Engineer: The target is ribonuclease H from Pseudomonadota: MPDLFAYTDGACSGNPGPGGWGAVLIARDGDAVVKERNLKGGEAHTTNNRMELLAAINALEALVGPSTLTVVTDSSYVKDGITKWIYGWKAKGWKKKGGEIKNIDLWQRLDAARDRHDVTWKWVKGHAGHPENERADELARAGMAPFKR

The starting minibinder is: MRPVADELAARFKSDDARYDFMHQFEEISDPELKEEFIRRAEKVKTDEEVFELVEEFERRAAAQ

Folding the sequences together gives this model.
């Protein structure tokens, strides 16, 4: 069975403002890339955190059937949310102290998408020269471009 | 400034305060406003103070 990876990134011009998301899905057999899919999209009025979430969501939703994969993100917001904070929210019926859970619509969507799969989350430092993350960044900027008018 | 924000968030007692703080930190695009947010957060002692600070800066960022 090939090892499956999703490299994800979001971009936003302003906050709020035009934004885009990108994802690179790679299947590897050992060191060899067997298959690769590039995904992208954008919105005219959004935030960077929403684009980072959408990148992960769309990568997982693009999978045809239940899969085992590593999702790679440079967003501590996404990583900490999906691996730590979300469990407290769910235990309390999607509520928290201090007010509304911002971006709850996307958090619920991400939770549902990741529950269909066996996901390992990996955080990487942004702009550290990881080729796949640079490609995801390029896709995010390309997804944003039609909305920057 | 992100490593400073991560260190400050680690001092807070609850994940709800950490989430609100980091969410607002990421949402502020104006560098001067973001720097002020960090300076104010260094003096916060309770989760309630975190929630109040975040709400203040959410209003200020929205006014731009």
């Amino acid at each position: 069975m090939p090892d499956l990876f999703a490299y994800t990134d979001g971009a936003c011009s302003g906050n709020p403002g035009p934004g885009g998301w990108g994802a690179v899905l790679i299947a590897r057999d050992g060191d060899a890339v067997v298959k690769e899919r590039n995904l992208k999209g954008g919105e005219a009025h959004t935030t960077n955190n929403r684009m980072e979430l959408l990148a992960a969501i769309n990568a997982l939703e693009a999978l045809v059937g239940p899969s085992t994969l590593t999702v790679v993100t440079d967003s501590s917001y996404v990583k900490d949310g999906i691996t730590k904070w979300i469990y407290g929210w769910k235990a309390k019926g999607w509520k928290k102290k201090g007010g509304e859970i911002k971006n709850i619509d996307l958090w619920q969507r991400l939770d549902a998408a990741r529950d269909r799969h066996d996901v390992t989350w990996k955080w990487v430092k942004g702009h550290a020269g990881h080729p796949e993350n640079e490609r995801a960044d390029e896709l995010a900027r390309a997804g944003m471009a039609p909305f920057k008018r | 400034m992100r490593p400073v924000a991560d260190e400050l968030a680690a001092r807070f007692k609850s994940d709800d305060a950490r989430y609100d703080f980091m969410h607002q930190f990421e949402e502020i695009s104006d560098p001067e406003l973001k720097e002020e947010f960090i300076r104010r957060a260094e003096k916060v002692k309770t989760d309630e103070e975190v929630f109040e600070l975040v709400e203040e800066f959410e209003r200020r960022a929205a006014a731009q």

Analyst: All structures and outcomes here are computed, not measured, with each edit judged by how a structure prediction model scores the interface.

Engineer: What does D15G+E27D do to the starting design?

Analyst: It is inferior by the score, and no reliable pose emerges. In the binder's second helix, D15 rests against target W85, while E27 hydrogen-bonds to target N15 and T47. Glycine removes a side chain and can loosen a helix, and aspartate shortens the reach, but their effects cannot be separated here.

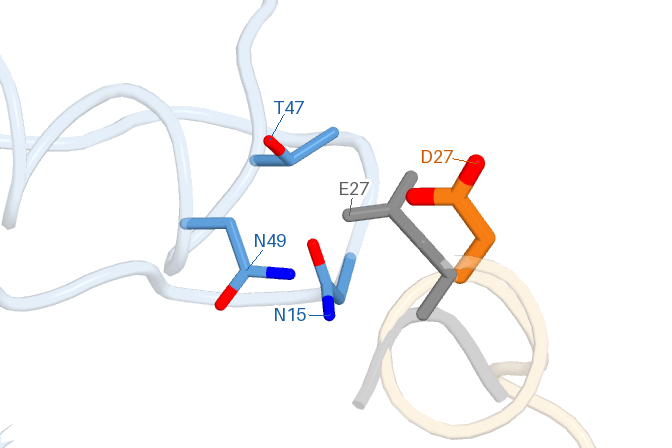
E27D beside target N15, T47 and N49, with the old side chain gray, the new one orange and target residues blue. In every panel, a dashed line is a polar contact in that particular model; the text follows the consensus of the predictions, so the two can differ.

Engineer: And D16Q+D47N?

Analyst: This variant scores as far inferior, with its placement uncertain. Binder D16 forms a salt bridge with target K92, lies against K96 and K97, and hydrogen-bonds to the K97 backbone. Binder D47, in the fourth helix, only grazes K97. Both edits remove negative charge near lysines, a plausible cause.

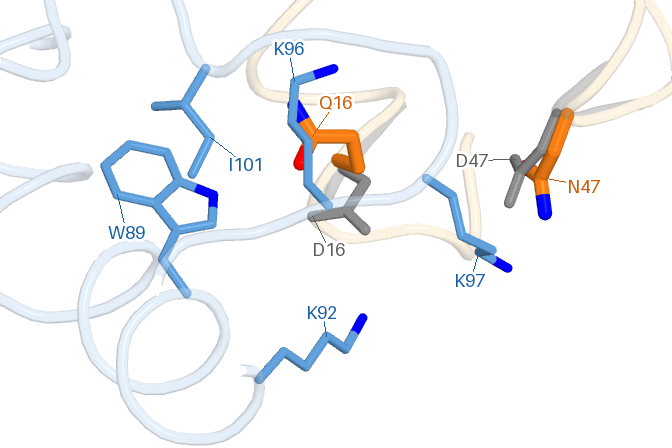
D16Q+D47N laid onto the earlier pose, near target K92, K96 and K97.

Engineer: How about S29Q+A61V?

Analyst: The score is about level. In a binder loop, glutamine settles against target N15, which serine only brushes. Position 61, in the fourth helix, has no lasting target contact with either side chain. The starting design remains the baseline.

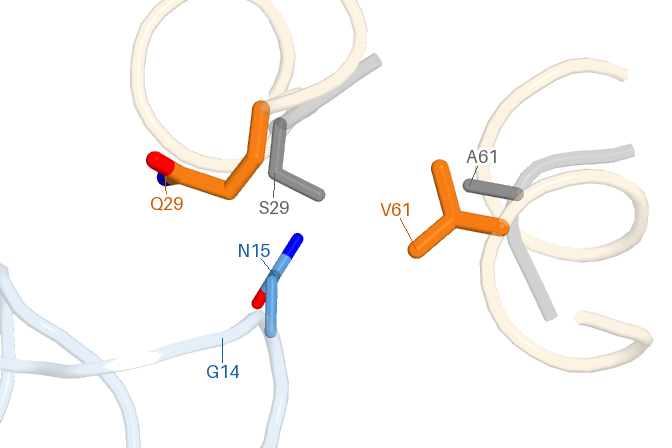
S29Q+A61V, with target G14 and N15.

Engineer: What about S29Q alone?

Analyst: Again the score is essentially unchanged. The longer side chain reaches target N15 as before, so an added contact need not bring a gain. The edit is not kept.

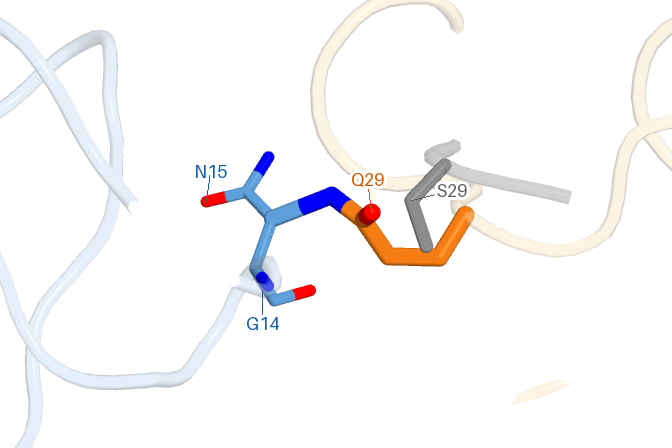
S29Q beside target G14 and N15.

Engineer: How does D16N+E26K fare?

Analyst: Far inferior by the score, and the model cannot place it confidently. Asparagine keeps the size of binder D16 but cannot form its salt bridge with target K92. E26K also reverses a charge against target N49, so either edit could be responsible.

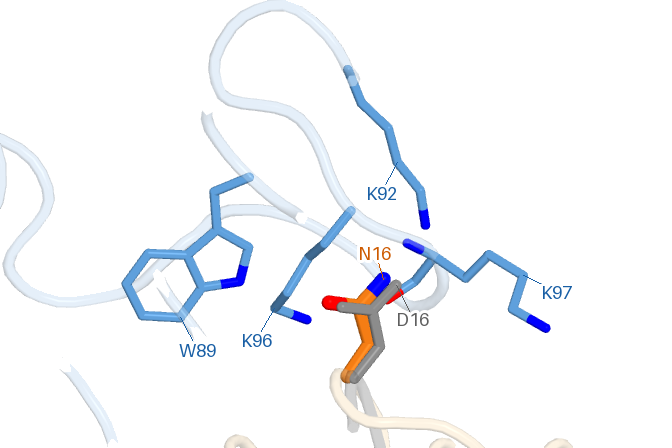
D16N laid onto the earlier pose, near target W89, K92, K96 and K97.

Engineer: What happens with M22G?

Analyst: The score marks it inferior, with no dependable pose. Binder M22 lays its nonpolar side chain against target W85. Glycine probably costs that packing, some stability in the second helix, or both.

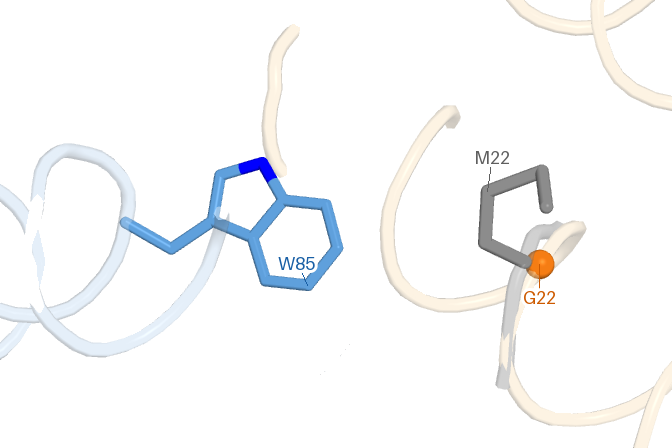
M22G beside target W85.

Engineer: And I28E?

Analyst: It is inferior by the score, with uncertain docking. Binder I28 sits in a loop and only skims target N15, so the contacts do not explain the result.

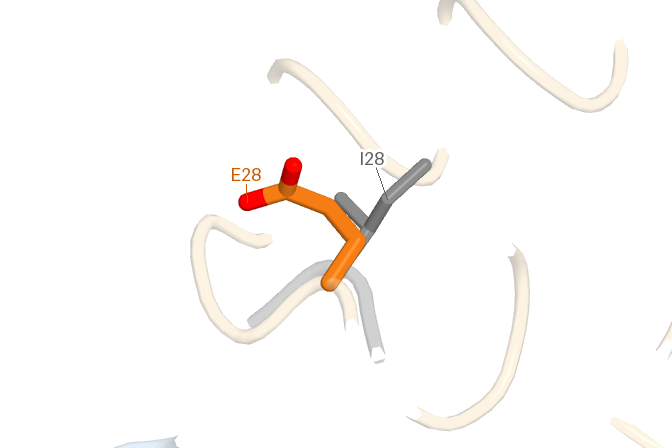
I28E, with no target residue near enough to draw.

Engineer: What does Y19M do?

Analyst: The variant is far inferior by the score and has no trustworthy pose. Binder Y19, in the second helix, nestles among target Y77, W85, W89, K96 and W107, and hydrogen-bonds to Y77, W107 and the K102 backbone. Methionine offers neither a flat ring nor a hydroxyl, which this aromatic pocket seems to favor.

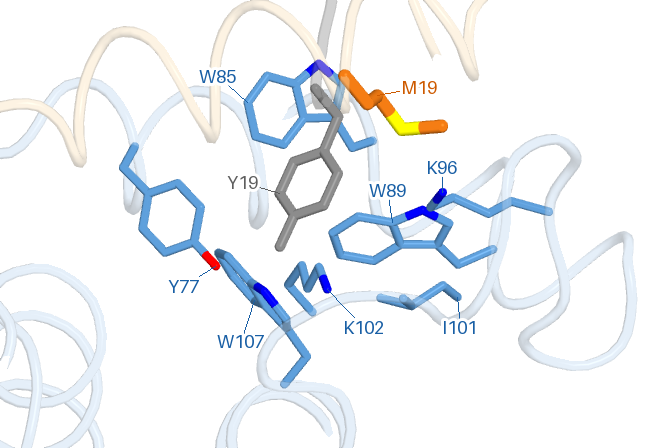
Y19M among target Y77, W85, W89, K96, K102 and W107.

Engineer: How about D16N+H23D?

Analyst: By the score it is far inferior, and its position is unresolved. Binder D16 again loses its charge, while H23 gives up the ring that lies against target Y77 and K102. All three variants neutralizing D16 fare badly, which is suggestive, though each carries a second edit.

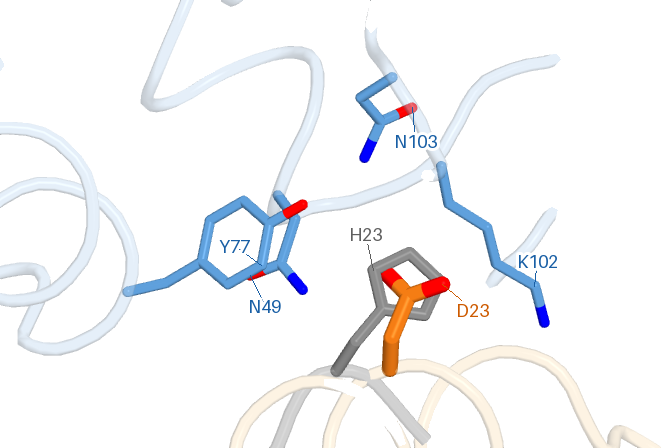
H23D near target N49, Y77, K102 and N103.

Engineer: What about E26T?

Analyst: It is superior by the score and becomes the baseline. Binder E26, late in the second helix, merely rests against target N49, whereas threonine hydrogen-bonds to it. A short, neutral, polar side chain appears to suit that amide better than a long acidic one.

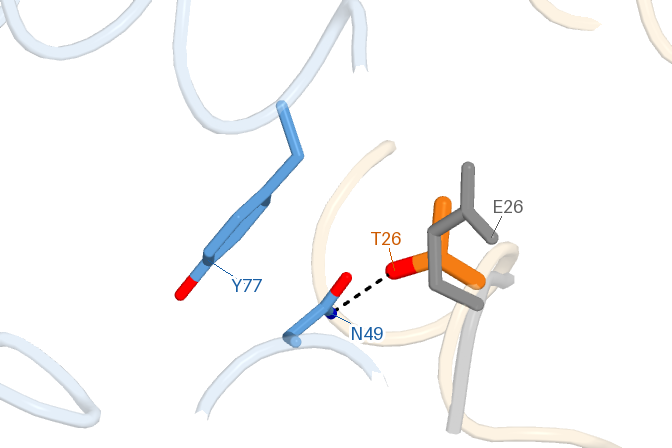
E26T beside target N49 and Y77.

Engineer: How does Y19E+T26E compare with that baseline?

Analyst: It scores as far inferior, without a credible pose. The variant removes binder T26's hydrogen-bonding hydroxyl near target N49 and swaps the Y19 ring for a charge that would face target tryptophans. Both could hurt.

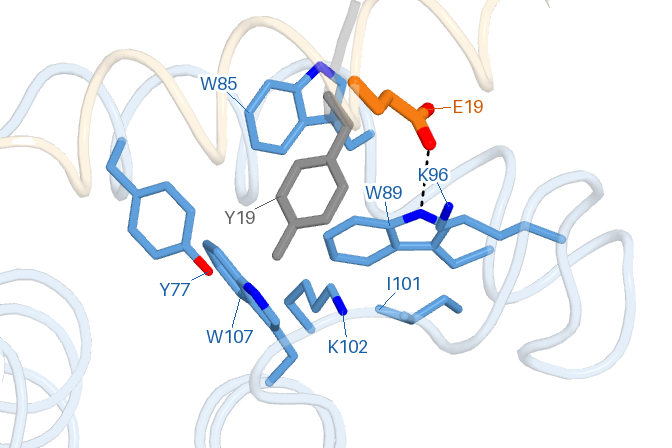
Y19E among target Y77, W85, W89, K96 and W107.

Engineer: And E27D+S29Q?

Analyst: The score finds this pair superior, and both edits join T26 in the baseline. Binder D27 keeps glutamate's contacts with target N15, T47 and N49, adding packing against N49 and a hydrogen bond to its backbone. Binder Q29 leans on target N15. Elsewhere, the binder's H23 gains a backbone hydrogen bond with target N49, and Y19 meets target K102.

S29Q alone made little difference earlier, which points toward the shorter acid. However, E27D is never tried alone, and its pairing with D15G was inferior in the starting design.

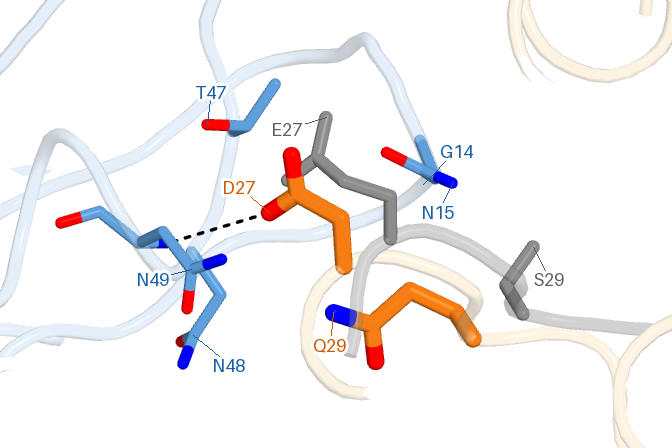
E27D+S29Q beside target G14, N15, T47, N48 and N49.

Engineer: What does T26E alone do now?

Analyst: It is far inferior by the score. Glutamate loses the hydrogen bond to target N49 and only grazes N49 and Y77. Binder D27 also stops packing against N49, and Y19 shifts from target K102 to K96. This supports the inference that compact threonine lets this end of the helix seat closely.

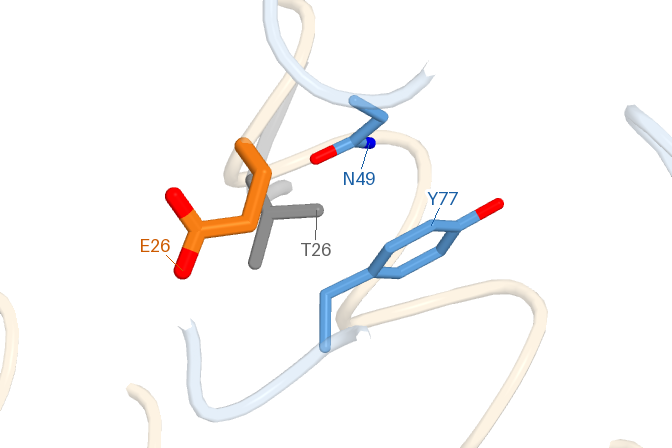
T26E beside target N49 and Y77.

Engineer: How about E42A?

Analyst: The score stays about the same, and so the baseline stands. Position 42, in the binder's third helix, makes no persistent target contact as glutamate or alanine.

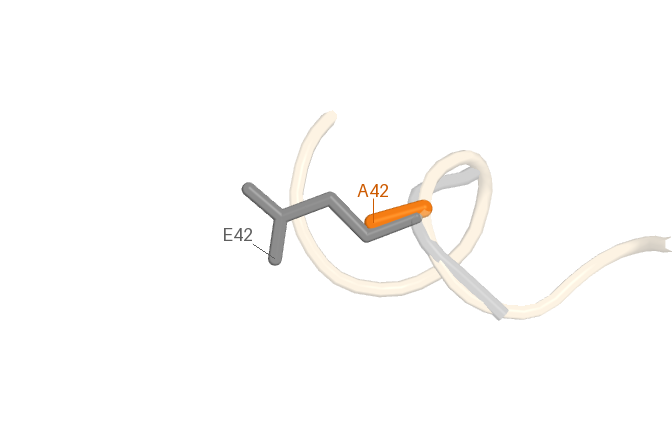
E42A, with no target residue within drawing range.

Engineer: What happens with A10R+V54A?

Analyst: This variant is superior by the score, and both edits carry forward. Position 10, in the binder's first helix, has no stable target contact before or after, and V54A, in the fourth, removes a faint touch with target K102.

Elsewhere, binder Y19 trades packing on target K102 for K96 and W107, and H23 gains a hydrogen bond to target N49. Binder D27 loses its backbone hydrogen bond with target N15, and E58 its salt bridge with target K102. The binder may settle differently, but these contacts single out neither edit.

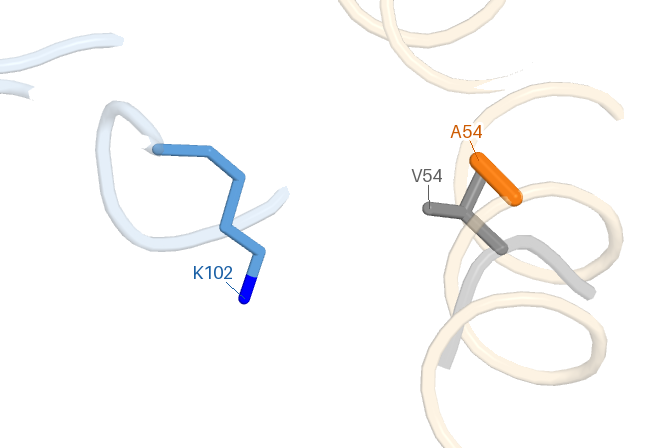
V54A near target K102.

Engineer: And Y19F+Q29H?

Analyst: The score puts it far inferior to the baseline. Phenylalanine still occupies the pocket, but without a hydroxyl it loses the hydrogen bonds to target Y77, W107 and the K102 backbone. Binder H29 keeps contact with target G14 and exchanges N48 for N15. Binder H23 and T26 also lose hydrogen bonds with target N49 and N48 respectively, although D27 and E58 regain their bonds to target N15 and K102. The missing hydroxyl is a likely cause, but Q29H may contribute.

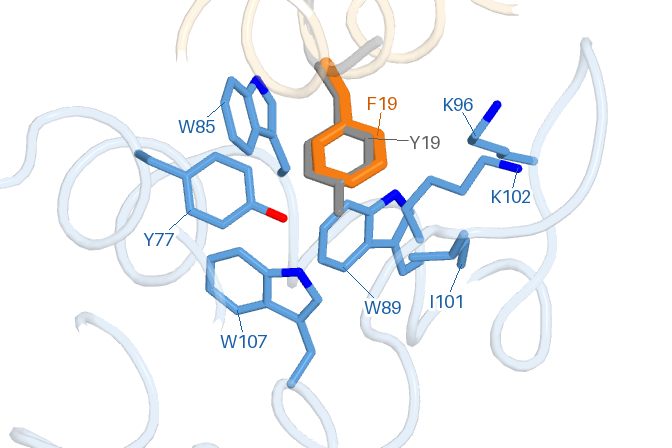
Y19F among target Y77, W85, W89, I101, K102 and W107.

Engineer: What about D27N?

Analyst: It is far inferior by the score, leaving the pose in doubt. Binder D27 lies against target N15 and N49 and hydrogen-bonds to both the side chain and backbone of N49. Asparagine has a similar shape but replaces a charged oxygen acceptor with a donor, which probably disrupts that network.

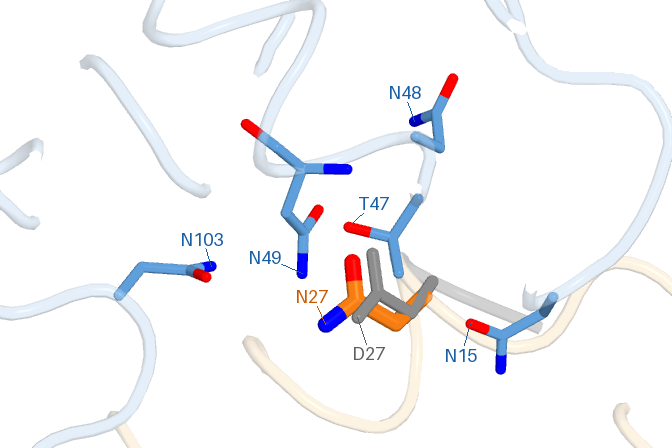
D27N laid onto the earlier pose, near target N15, T47, N48 and N49.

Engineer: Which design is best overall?

Analyst: The one carrying A10R+E26T+E27D+S29Q+V54A. It is far superior to the start by the score, with a confidently predicted interface: MRPVADELARRFKSDDARYDFMHQFTDIQDPELKEEFIRRAEKVKTDEEVFELAEEFERRAAAQ

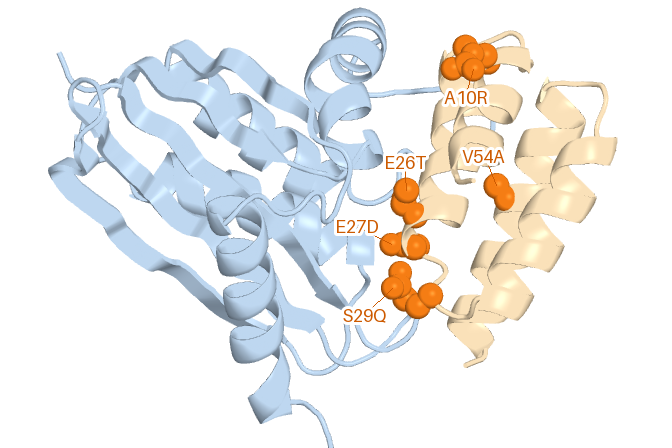
The final complex, with the target pale blue, the binder pale orange and side chains that differ from the start as orange spheres.

Engineer: What does this target want from a binder?

Analyst: The predictions favor an interface carried mostly by the binder's second helix. Position 19 suits tyrosine, with a ring for the pocket around target Y77, W85, W89 and W107 and a hydroxyl for its polar groups. Nonpolar M22 covers target W85, and H23 bridges target Y77 and N49. Acids at binder positions 16 and 20 pair with target K92 and K96, though position 20 is untested and 16 is never changed alone.

Near target N49, the predictions favor short polar side chains: threonine at binder position 26 and aspartate at 27. Glutamine at 29 and the R10 and A54 pair belong to the best design, but their individual benefits are unproven.

They disfavor replacing Y19, glycine at 22, glutamate at 26 or 28, and asparagine at 27. Neutralizing D16 also looks risky, since even edits that preserve shape can remove the charge or hydrogen bonds on which predicted binding seems to depend.